Reading a minibinder's interface with an ankyrin repeat protein

The starting design is a 70-residue minibinder that rests a helix, two strands and a loop against a mostly helical patch of its target, an ankyrin repeat family protein from the canis group.

The target sequence, which may be one domain of the protein, is: MNQHLPKIYSVEDYYIQIFYCITQNNLSGLRSLINKLQELGVSLSTIMYEVRTSDVGDNLLIYAVRQKKLDIVRFLLSIGADSNFTNYNDETPLSISVKNGSIDIAHAILIAQ

The starting design is: MKAEPIEITIKYETEEEAEKYRKQAIKILEKDKKNGIESFTLEGSDELKKKNEKLLKEFEKEVEEILKRQ

Predicted structure:
Amino acid sequence: MNQHLPKIYSVEDYYIQIFYCITQNNLSGLRSLINKLQELGVSLSTIMYEVRTSDVGDNLLIYAVRQKKLDIVRFLLSIGADSNFTNYNDETPLSISVKNGSIDIAHAILIAQ
Amino acid sequence: MKAEPIEITIKYETEEEAEKYRKQAIKILEKDKKNGIESFTLEGSDELKKKNEKLLKEFEKEVEEILKRQ
């Protein structure tokens, strides 16, 4: 018997919704989506390292820094996001926070290192 | 847990970005004395480096002095 209906939504649909939650500063929605992906068997490592934007290769953490979402940055760091991750342009969470002037985010990243 | 040395390189693409990123870098370096940063560098094209030579030398001195105080 098929106990998992795998495909009302593809995993890709959940990734799209995750980035949308970050854009909207929706921490509770983000937590729910990450939990749901883990229930579907997607490892936290996959979510943190392998889910990337198609343009510059931002992972969730760099995207949250670029969007200037301090609470989401802190959350992602608290669940083990790699503060040294690099996108396709050799940008890091720290370098982006400097470029966009987000001093509180820069310090959150420095503390996590 | 030991922190790795933090070395930061920021790419600028205009003269205005060079000055903007210098100011933002100094604010970050000065806000918390225990920030763990060991190097902070601005990178630009050879043409921009020449146009901003004075600013870049001043930035290097500012960073060096701030880092020595940590």

All structures and changes in binding described here are computed predictions, not laboratory observations.

On the binder's first strand, Ile6 meets target Gln113, Ile8 meets target Leu94, and Ile10 lies against target Ser95, Val98 and Lys99. Along its first helix, Tyr21 rests on target Lys99, Gln24 on target Gly101, and Ile28 on target Val98, Ile103 and Ala106. Binder Lys31 forms a salt bridge with target Asp104 and joins binder Asp32 against target His107. The binder's loop brings Asn35 and Ile37 to target Leu110, and its second strand sets Phe40 on target Val98. Each mutant is made from and compared with the current lead, the best design so far.

What does Tyr21Leu do in the binder's first helix? The mutant ranks lower than the start. Tyrosine lies against target Lys99, where its ring can cover the lysine's long carbon chain. The leucine mutant cannot be placed reliably, so the loss of that broad surface is only a likely cause.

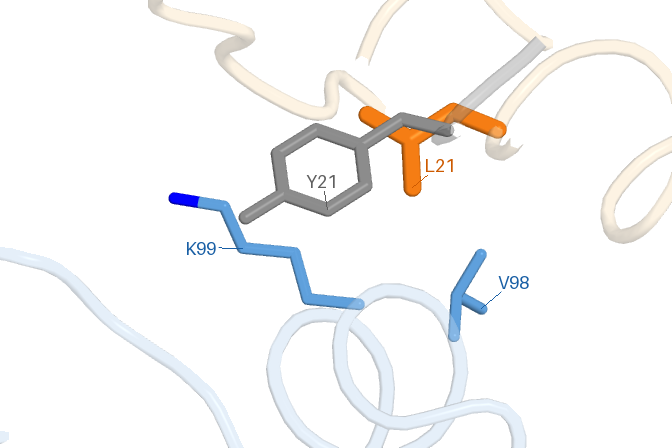
Tyr21Leu is shown by target Val98 and Lys99, with the old side chain gray, the new one orange and target residues blue. Only one of the repeated predictions is pictured each time, with dashes for its possible hydrogen bonds; the description keeps to bonds found in a majority of the models.

How does a polar swap at the same place, Tyr21Gln, compare? It too ranks lower, with no dependable bound structure. Glutamine can form hydrogen bonds, but it may be a poor substitute for a flat ring against target Lys99.

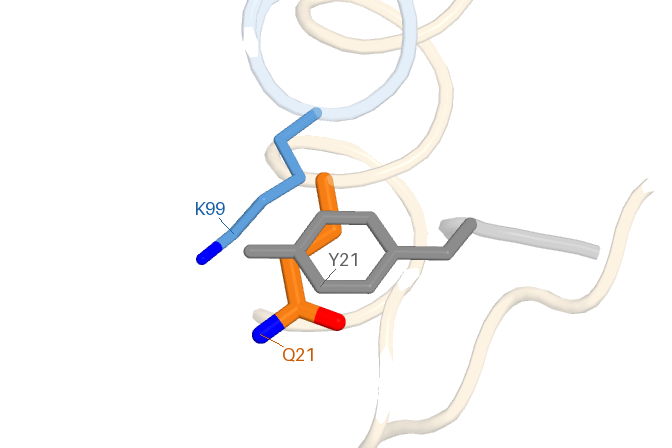
Tyr21Gln is overlaid on the earlier pose beside target Lys99.

What happens when the first strand takes Ile8Phe and Ile10Lys together? The pair ranks lower, and its placement is uncertain. Phenylalanine adds bulk where isoleucine met target Leu94, while lysine brings a positive charge toward target Val98 and Lys99. Either crowding or repulsion could be responsible.

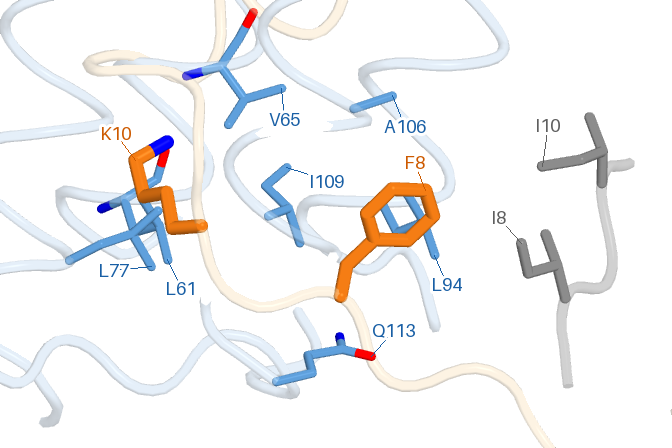
Ile8Phe and Ile10Lys are overlaid on the earlier pose with target Leu61, Val65, Leu77, Leu94, Ala106, Ile109 and Gln113.

And Asn35Leu, in the binder's loop? This ranks lower as well, so the start remains the current lead. Asparagine touches target Leu110, for which another leucine might seem a natural partner. No trustworthy pose emerges, however, and the contacts do not explain the result.

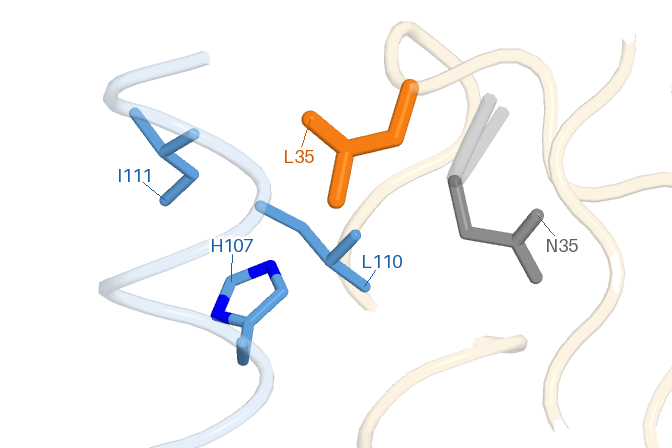
Asn35Leu appears with target His107, Leu110 and Ile111.

What comes of combining Lys20Thr and Asp32His in the helix with Asn35Ser in the loop? The mutant ranks higher and becomes the current lead, carrying all three forward. Binder Lys20 only grazed target Lys99, and threonine makes no lasting contact. Binder His32 and Ser35 keep their predecessors' partners, target His107 and Leu110 respectively. A histidine ring may fit there better than a charged aspartate, but no swap can be credited alone.

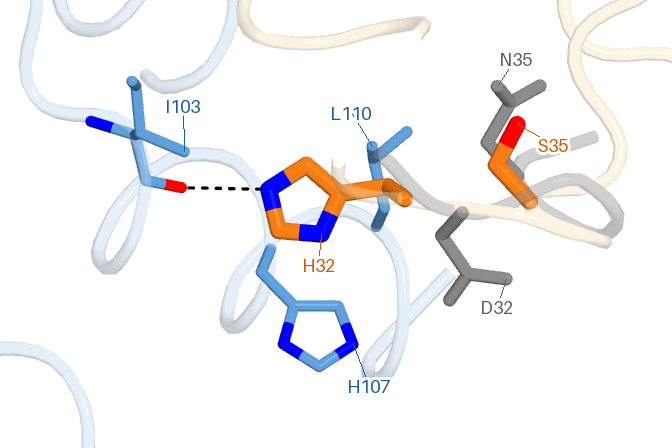
Asp32His and Asn35Ser face target Ile103, His107 and Leu110.

How does the helix respond to Ala25Pro? The design ranks far lower and has no reliable pose. Alanine only brushes target Val98, so there is little direct contact to lose. Proline lacks the backbone hydrogen that a helix needs for bonding, and it may distort this one.

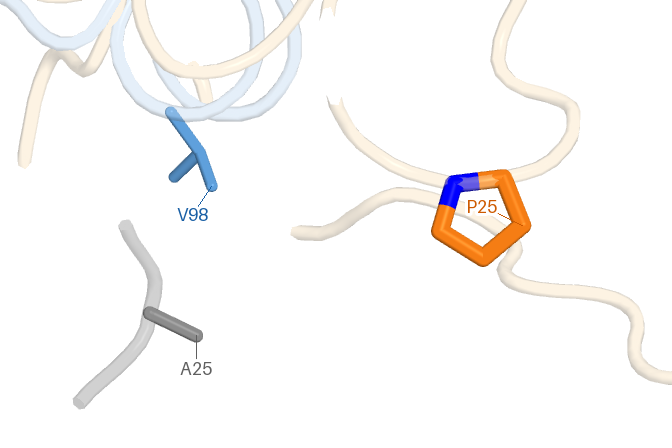
Ala25Pro is overlaid on the earlier pose near target Val98.

What about Gln24Ile, His32Gly and Ser35Asn across the helix and loop? Together they rank far lower, leaving the binder's position unresolved. The outgoing residues touched target Gly101, His107 and Leu110, respectively. Glycine removes a side chain and tends to loosen helices, while isoleucine replaces a flexible polar group with a branched oily one. Either could contribute.

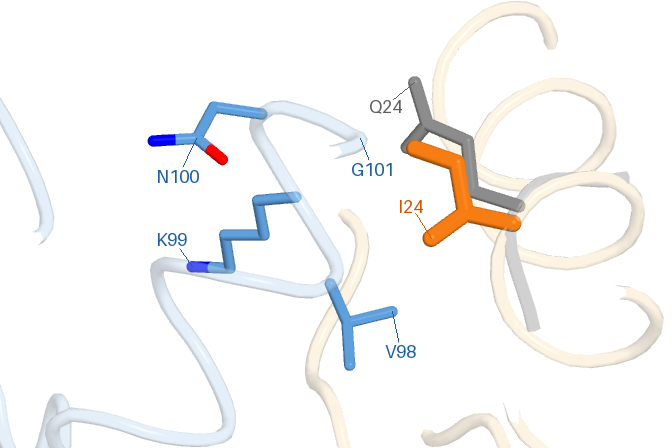
Gln24Ile is overlaid on the earlier pose by target Val98, Lys99, Asn100 and Gly101.

Where does His32Leu paired with Ser35Asn land? It ranks higher, and both swaps pass into the current lead. Histidine touched only target His107, whereas leucine reaches target Ile103, Ala106, His107 and Leu110. The restored binder Asn35 stays on target Leu110, and binder Ile28 gives up target Ala106. Leucine's coverage of this largely nonpolar patch is a plausible explanation, though it is not tested alone.

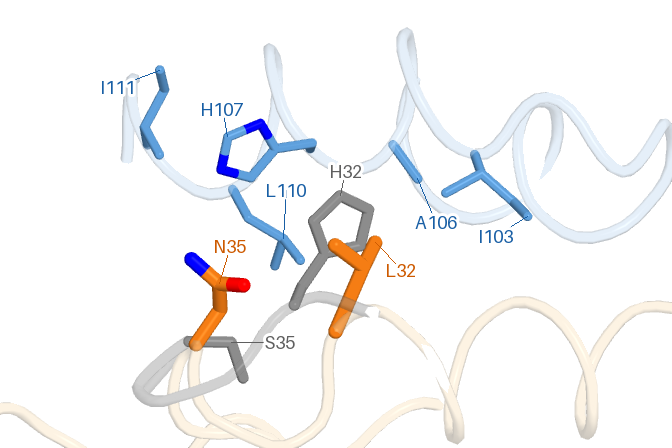
His32Leu and Ser35Asn are shown with target Ile103, Ala106, His107, Leu110 and Ile111.

What follows from Ala25Arg in the helix? The mutant ranks far lower, without a convincing bound arrangement. A long, charged side chain replaces a methyl group at the edge of target Val98. There may be too little room for it, either at the interface or within the binder.

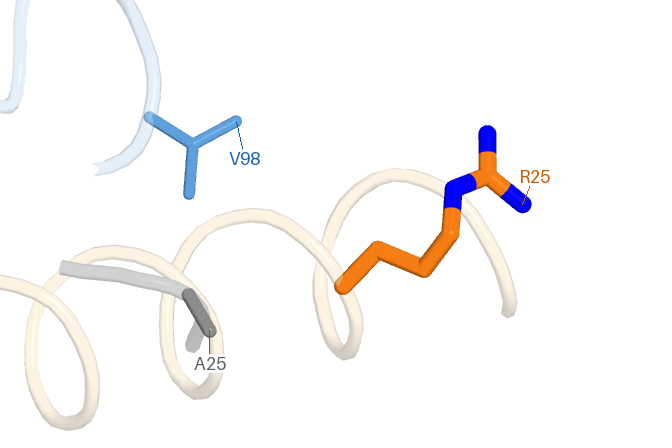
Ala25Arg is overlaid on the earlier pose next to target Val98.

How do Ile6Leu in the first strand and Lys27Met and Lys31Trp in the helix fare as a set? They rank far lower. In the current lead, binder Ile6 meets target Leu110, while binder Lys31 leans on target Ile103 and binder Lys27 skims it. Greasier side chains might seem to suit that neighbor, but the new contacts cannot be established and the cause stays open.

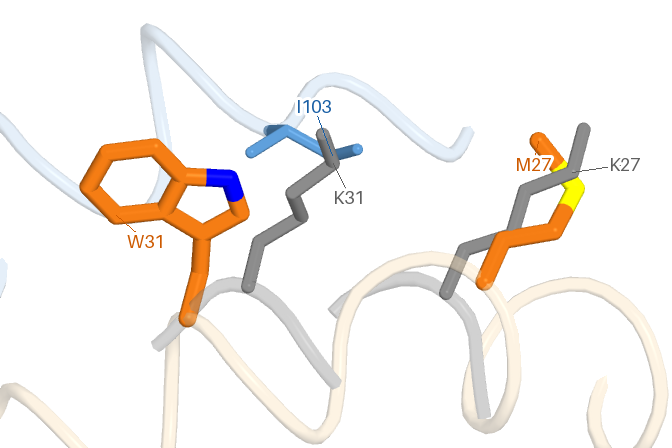
Lys31Trp and Lys27Met are overlaid on the earlier pose around target Ile103.

What is the effect of Phe40Tyr on the second strand? The swap ranks lower. Phenylalanine sits against target Val98, whereas tyrosine hardly reaches it. The added hydroxyl may be awkward to accommodate in nonpolar surroundings.

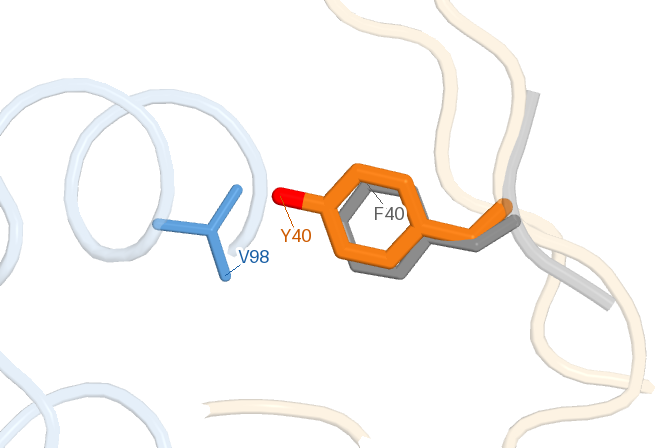
Phe40Tyr is drawn beside target Val98.

And if Lys11Ile in the first strand accompanies Ala25Phe in the helix? The result ranks far lower, with no clear placement. Isoleucine cannot keep the lysine's salt bridge to target Asp90, and phenylalanine puts a large ring where alanine just reached target Val98. Crowding would agree with the arginine result at binder position 25, but the lost charge pair could matter too.

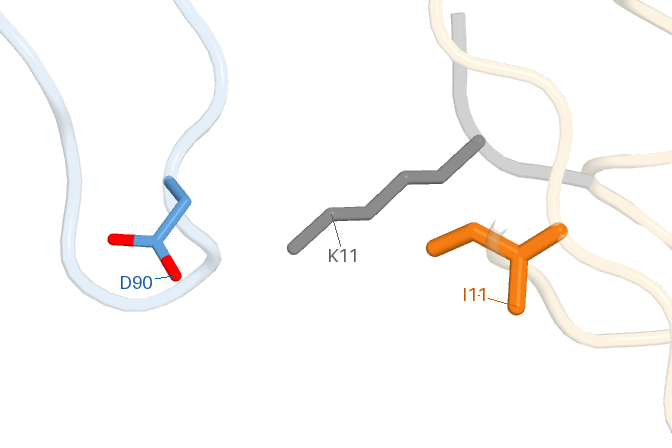
Lys11Ile is overlaid on the earlier pose near target Asp90.

What do the polar helix swaps Tyr21Glu, Gln24Thr and Ile28Asn do together? This mutant ranks far lower, and its pose is doubtful. The tyrosine covered target Lys99, the glutamine met target Gly101, and the isoleucine spanned target Val98 and Ile103. Glutamate could in principle pair with the lysine, but shrinking so much packing surface at once probably outweighs any such benefit.

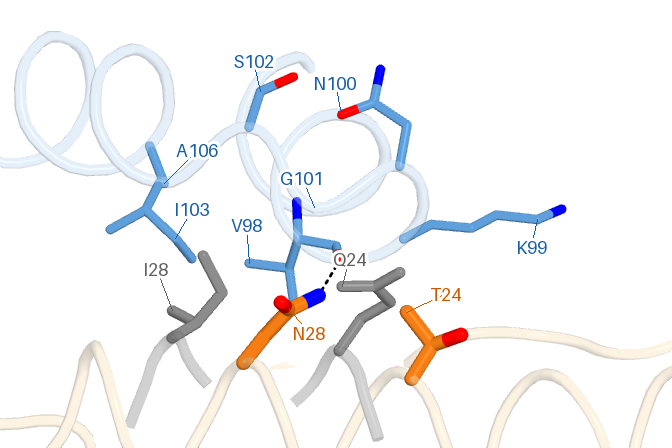
Ile28Asn and Gln24Thr appear with target Val98 through Ile103 and Ala106.

Back on the second strand, how does Phe40Ile compare? It ranks far higher and becomes the current lead. Isoleucine only grazes target Val98, which phenylalanine rested against, and the gains appear elsewhere. Binder Ile8 adds target Ser95 and Val98, and binder Lys11 gains a hydrogen bond to the backbone of target Asn89, although binder Ile10 loses target Ser95. Tyrosine also loosened the contact at position 40, so loosening alone is no explanation. A smaller, still nonpolar side chain may let the first strand settle more favorably.

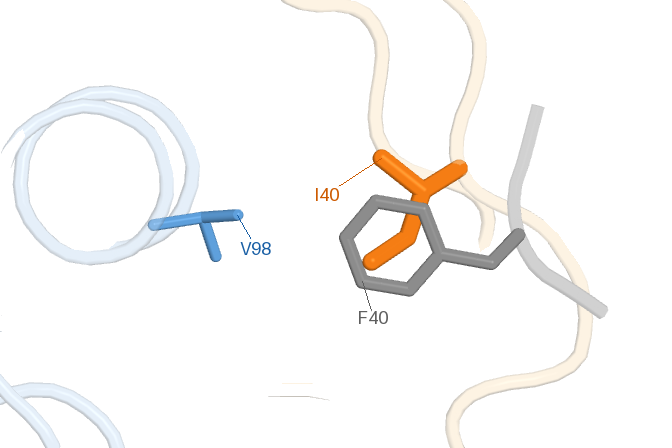
Phe40Ile is shown next to target Val98.

Where does Tyr21Arg in the first helix leave the design? It ranks far lower, and the binder cannot be positioned with any certainty. The tyrosine ring rests on target Lys99, and arginine would put a second positive charge beside that lysine. Losing the ring may be a cost shared by every swap tried at this position, with repulsion perhaps adding to it here.

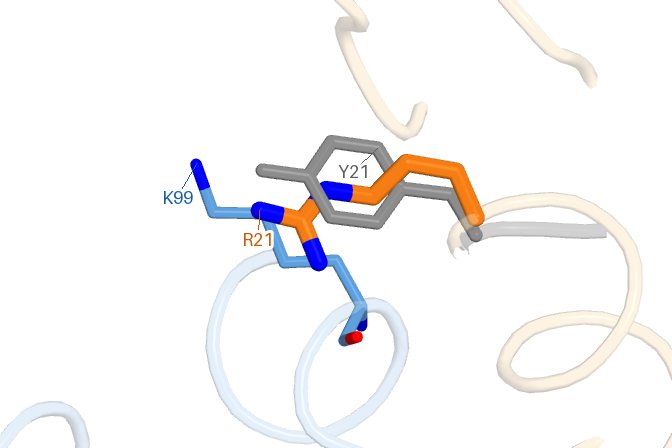
Tyr21Arg is overlaid on the earlier pose beside target Lys99.

What does Ile28Thr change in the helix? The ranking is about level, and the current lead keeps isoleucine. Threonine holds on to target Val98 but drops target Gly101 and Ile103. Both side chains branch near the backbone, so threonine may preserve the part of the fit that matters most.

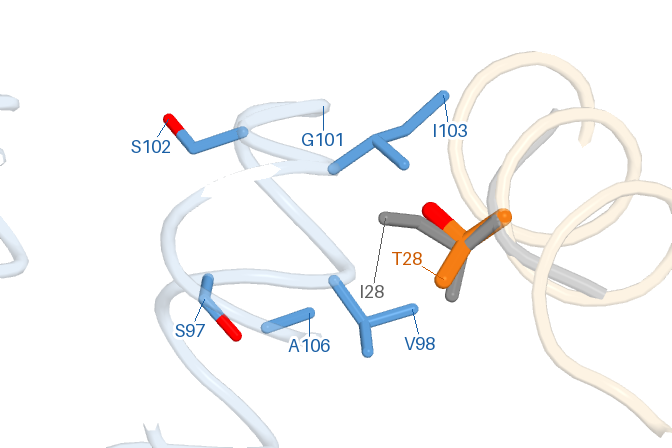
Ile28Thr sits among target Ser97, Val98, Gly101, Ser102, Ile103 and Ala106.

How does the helix swap Gln24Ile behave on its own? It ranks far lower. In the current lead, glutamine lies along target Lys99, Asn100 and Gly101, where a target helix turns into a loop. The mutant docks differently, with isoleucine on target Ile103 and His107. The original arrangement may depend on a slender polar side chain at that turn.

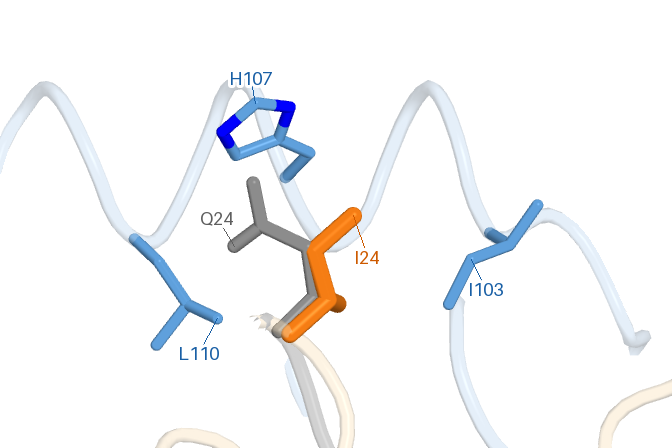
Gln24Ile is shown with target Ile103, His107 and Leu110, with the earlier binder overlaid on the mutant's pose.

What does Gln24Trp do at the same spot? It also ranks far lower. Tryptophan retains only target Gly101 from the glutamine's partners. Binder Ile28 loses that glycine, and binder Lys31 and Leu32 both lose target Ile103, which suggests that the bulky ring disturbs how the helix sits.

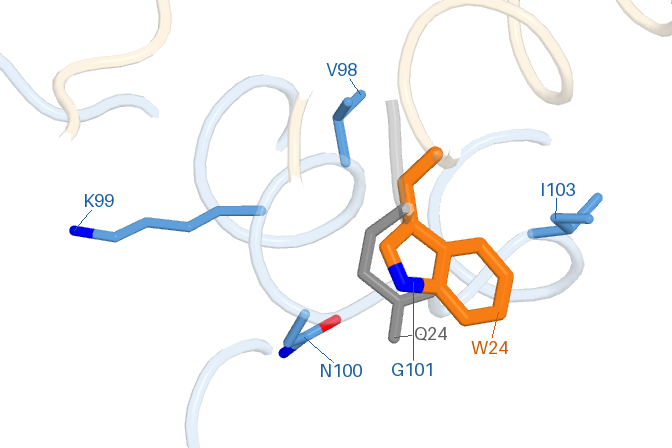
Gln24Trp is drawn with target Val98, Lys99, Asn100, Gly101 and Ile103.

The best design overall is the Phe40Ile mutant, which ranks far higher than the start and has a confidently predicted interface. It differs from the start by Lys20Thr, Asp32Leu and Phe40Ile, with position 35 back at asparagine.

Its sequence is: MKAEPIEITIKYETEEEAETYRKQAIKILEKLKKNGIESITLEGSDELKKKNEKLLKEFEKEVEEILKRQ

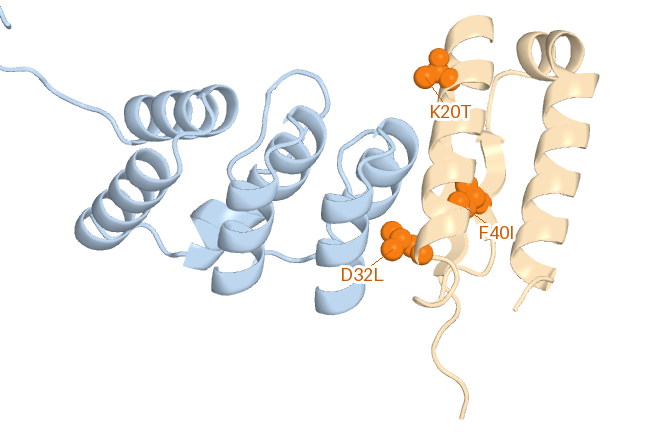
The whole final complex shows the target in pale blue and the binder in pale orange, with side chains that differ from the start as orange spheres.

The predictions favor a binder that covers the target's nonpolar surface from Leu94 to Leu110 with medium-sized aliphatic side chains. Binder Ile6, Ile8 and Ile10 supply these from the strand, Ile28 and Leu32 from the helix, and Ile37 from the loop, with threonine tolerated at 28. At binder position 40, isoleucine is preferred to either aromatic residue tried, despite touching the target only lightly. Around this surface, the favored design keeps Tyr21 on target Lys99, Gln24 along target Lys99 to Gly101, Lys11 paired with target Asp90 and the Asn89 backbone, and Lys27 hydrogen bonded to the backbone of target Gly101.

The predictions disfavor trading the binder's ring at 21 for leucine, glutamine or arginine, placing isoleucine or tryptophan at 24, replacing the small Ala25 with proline or a large residue, and putting leucine at 35. Added hydrophobic surface is expected to help binding only where its shape fits the target and leaves the neighboring contacts well seated.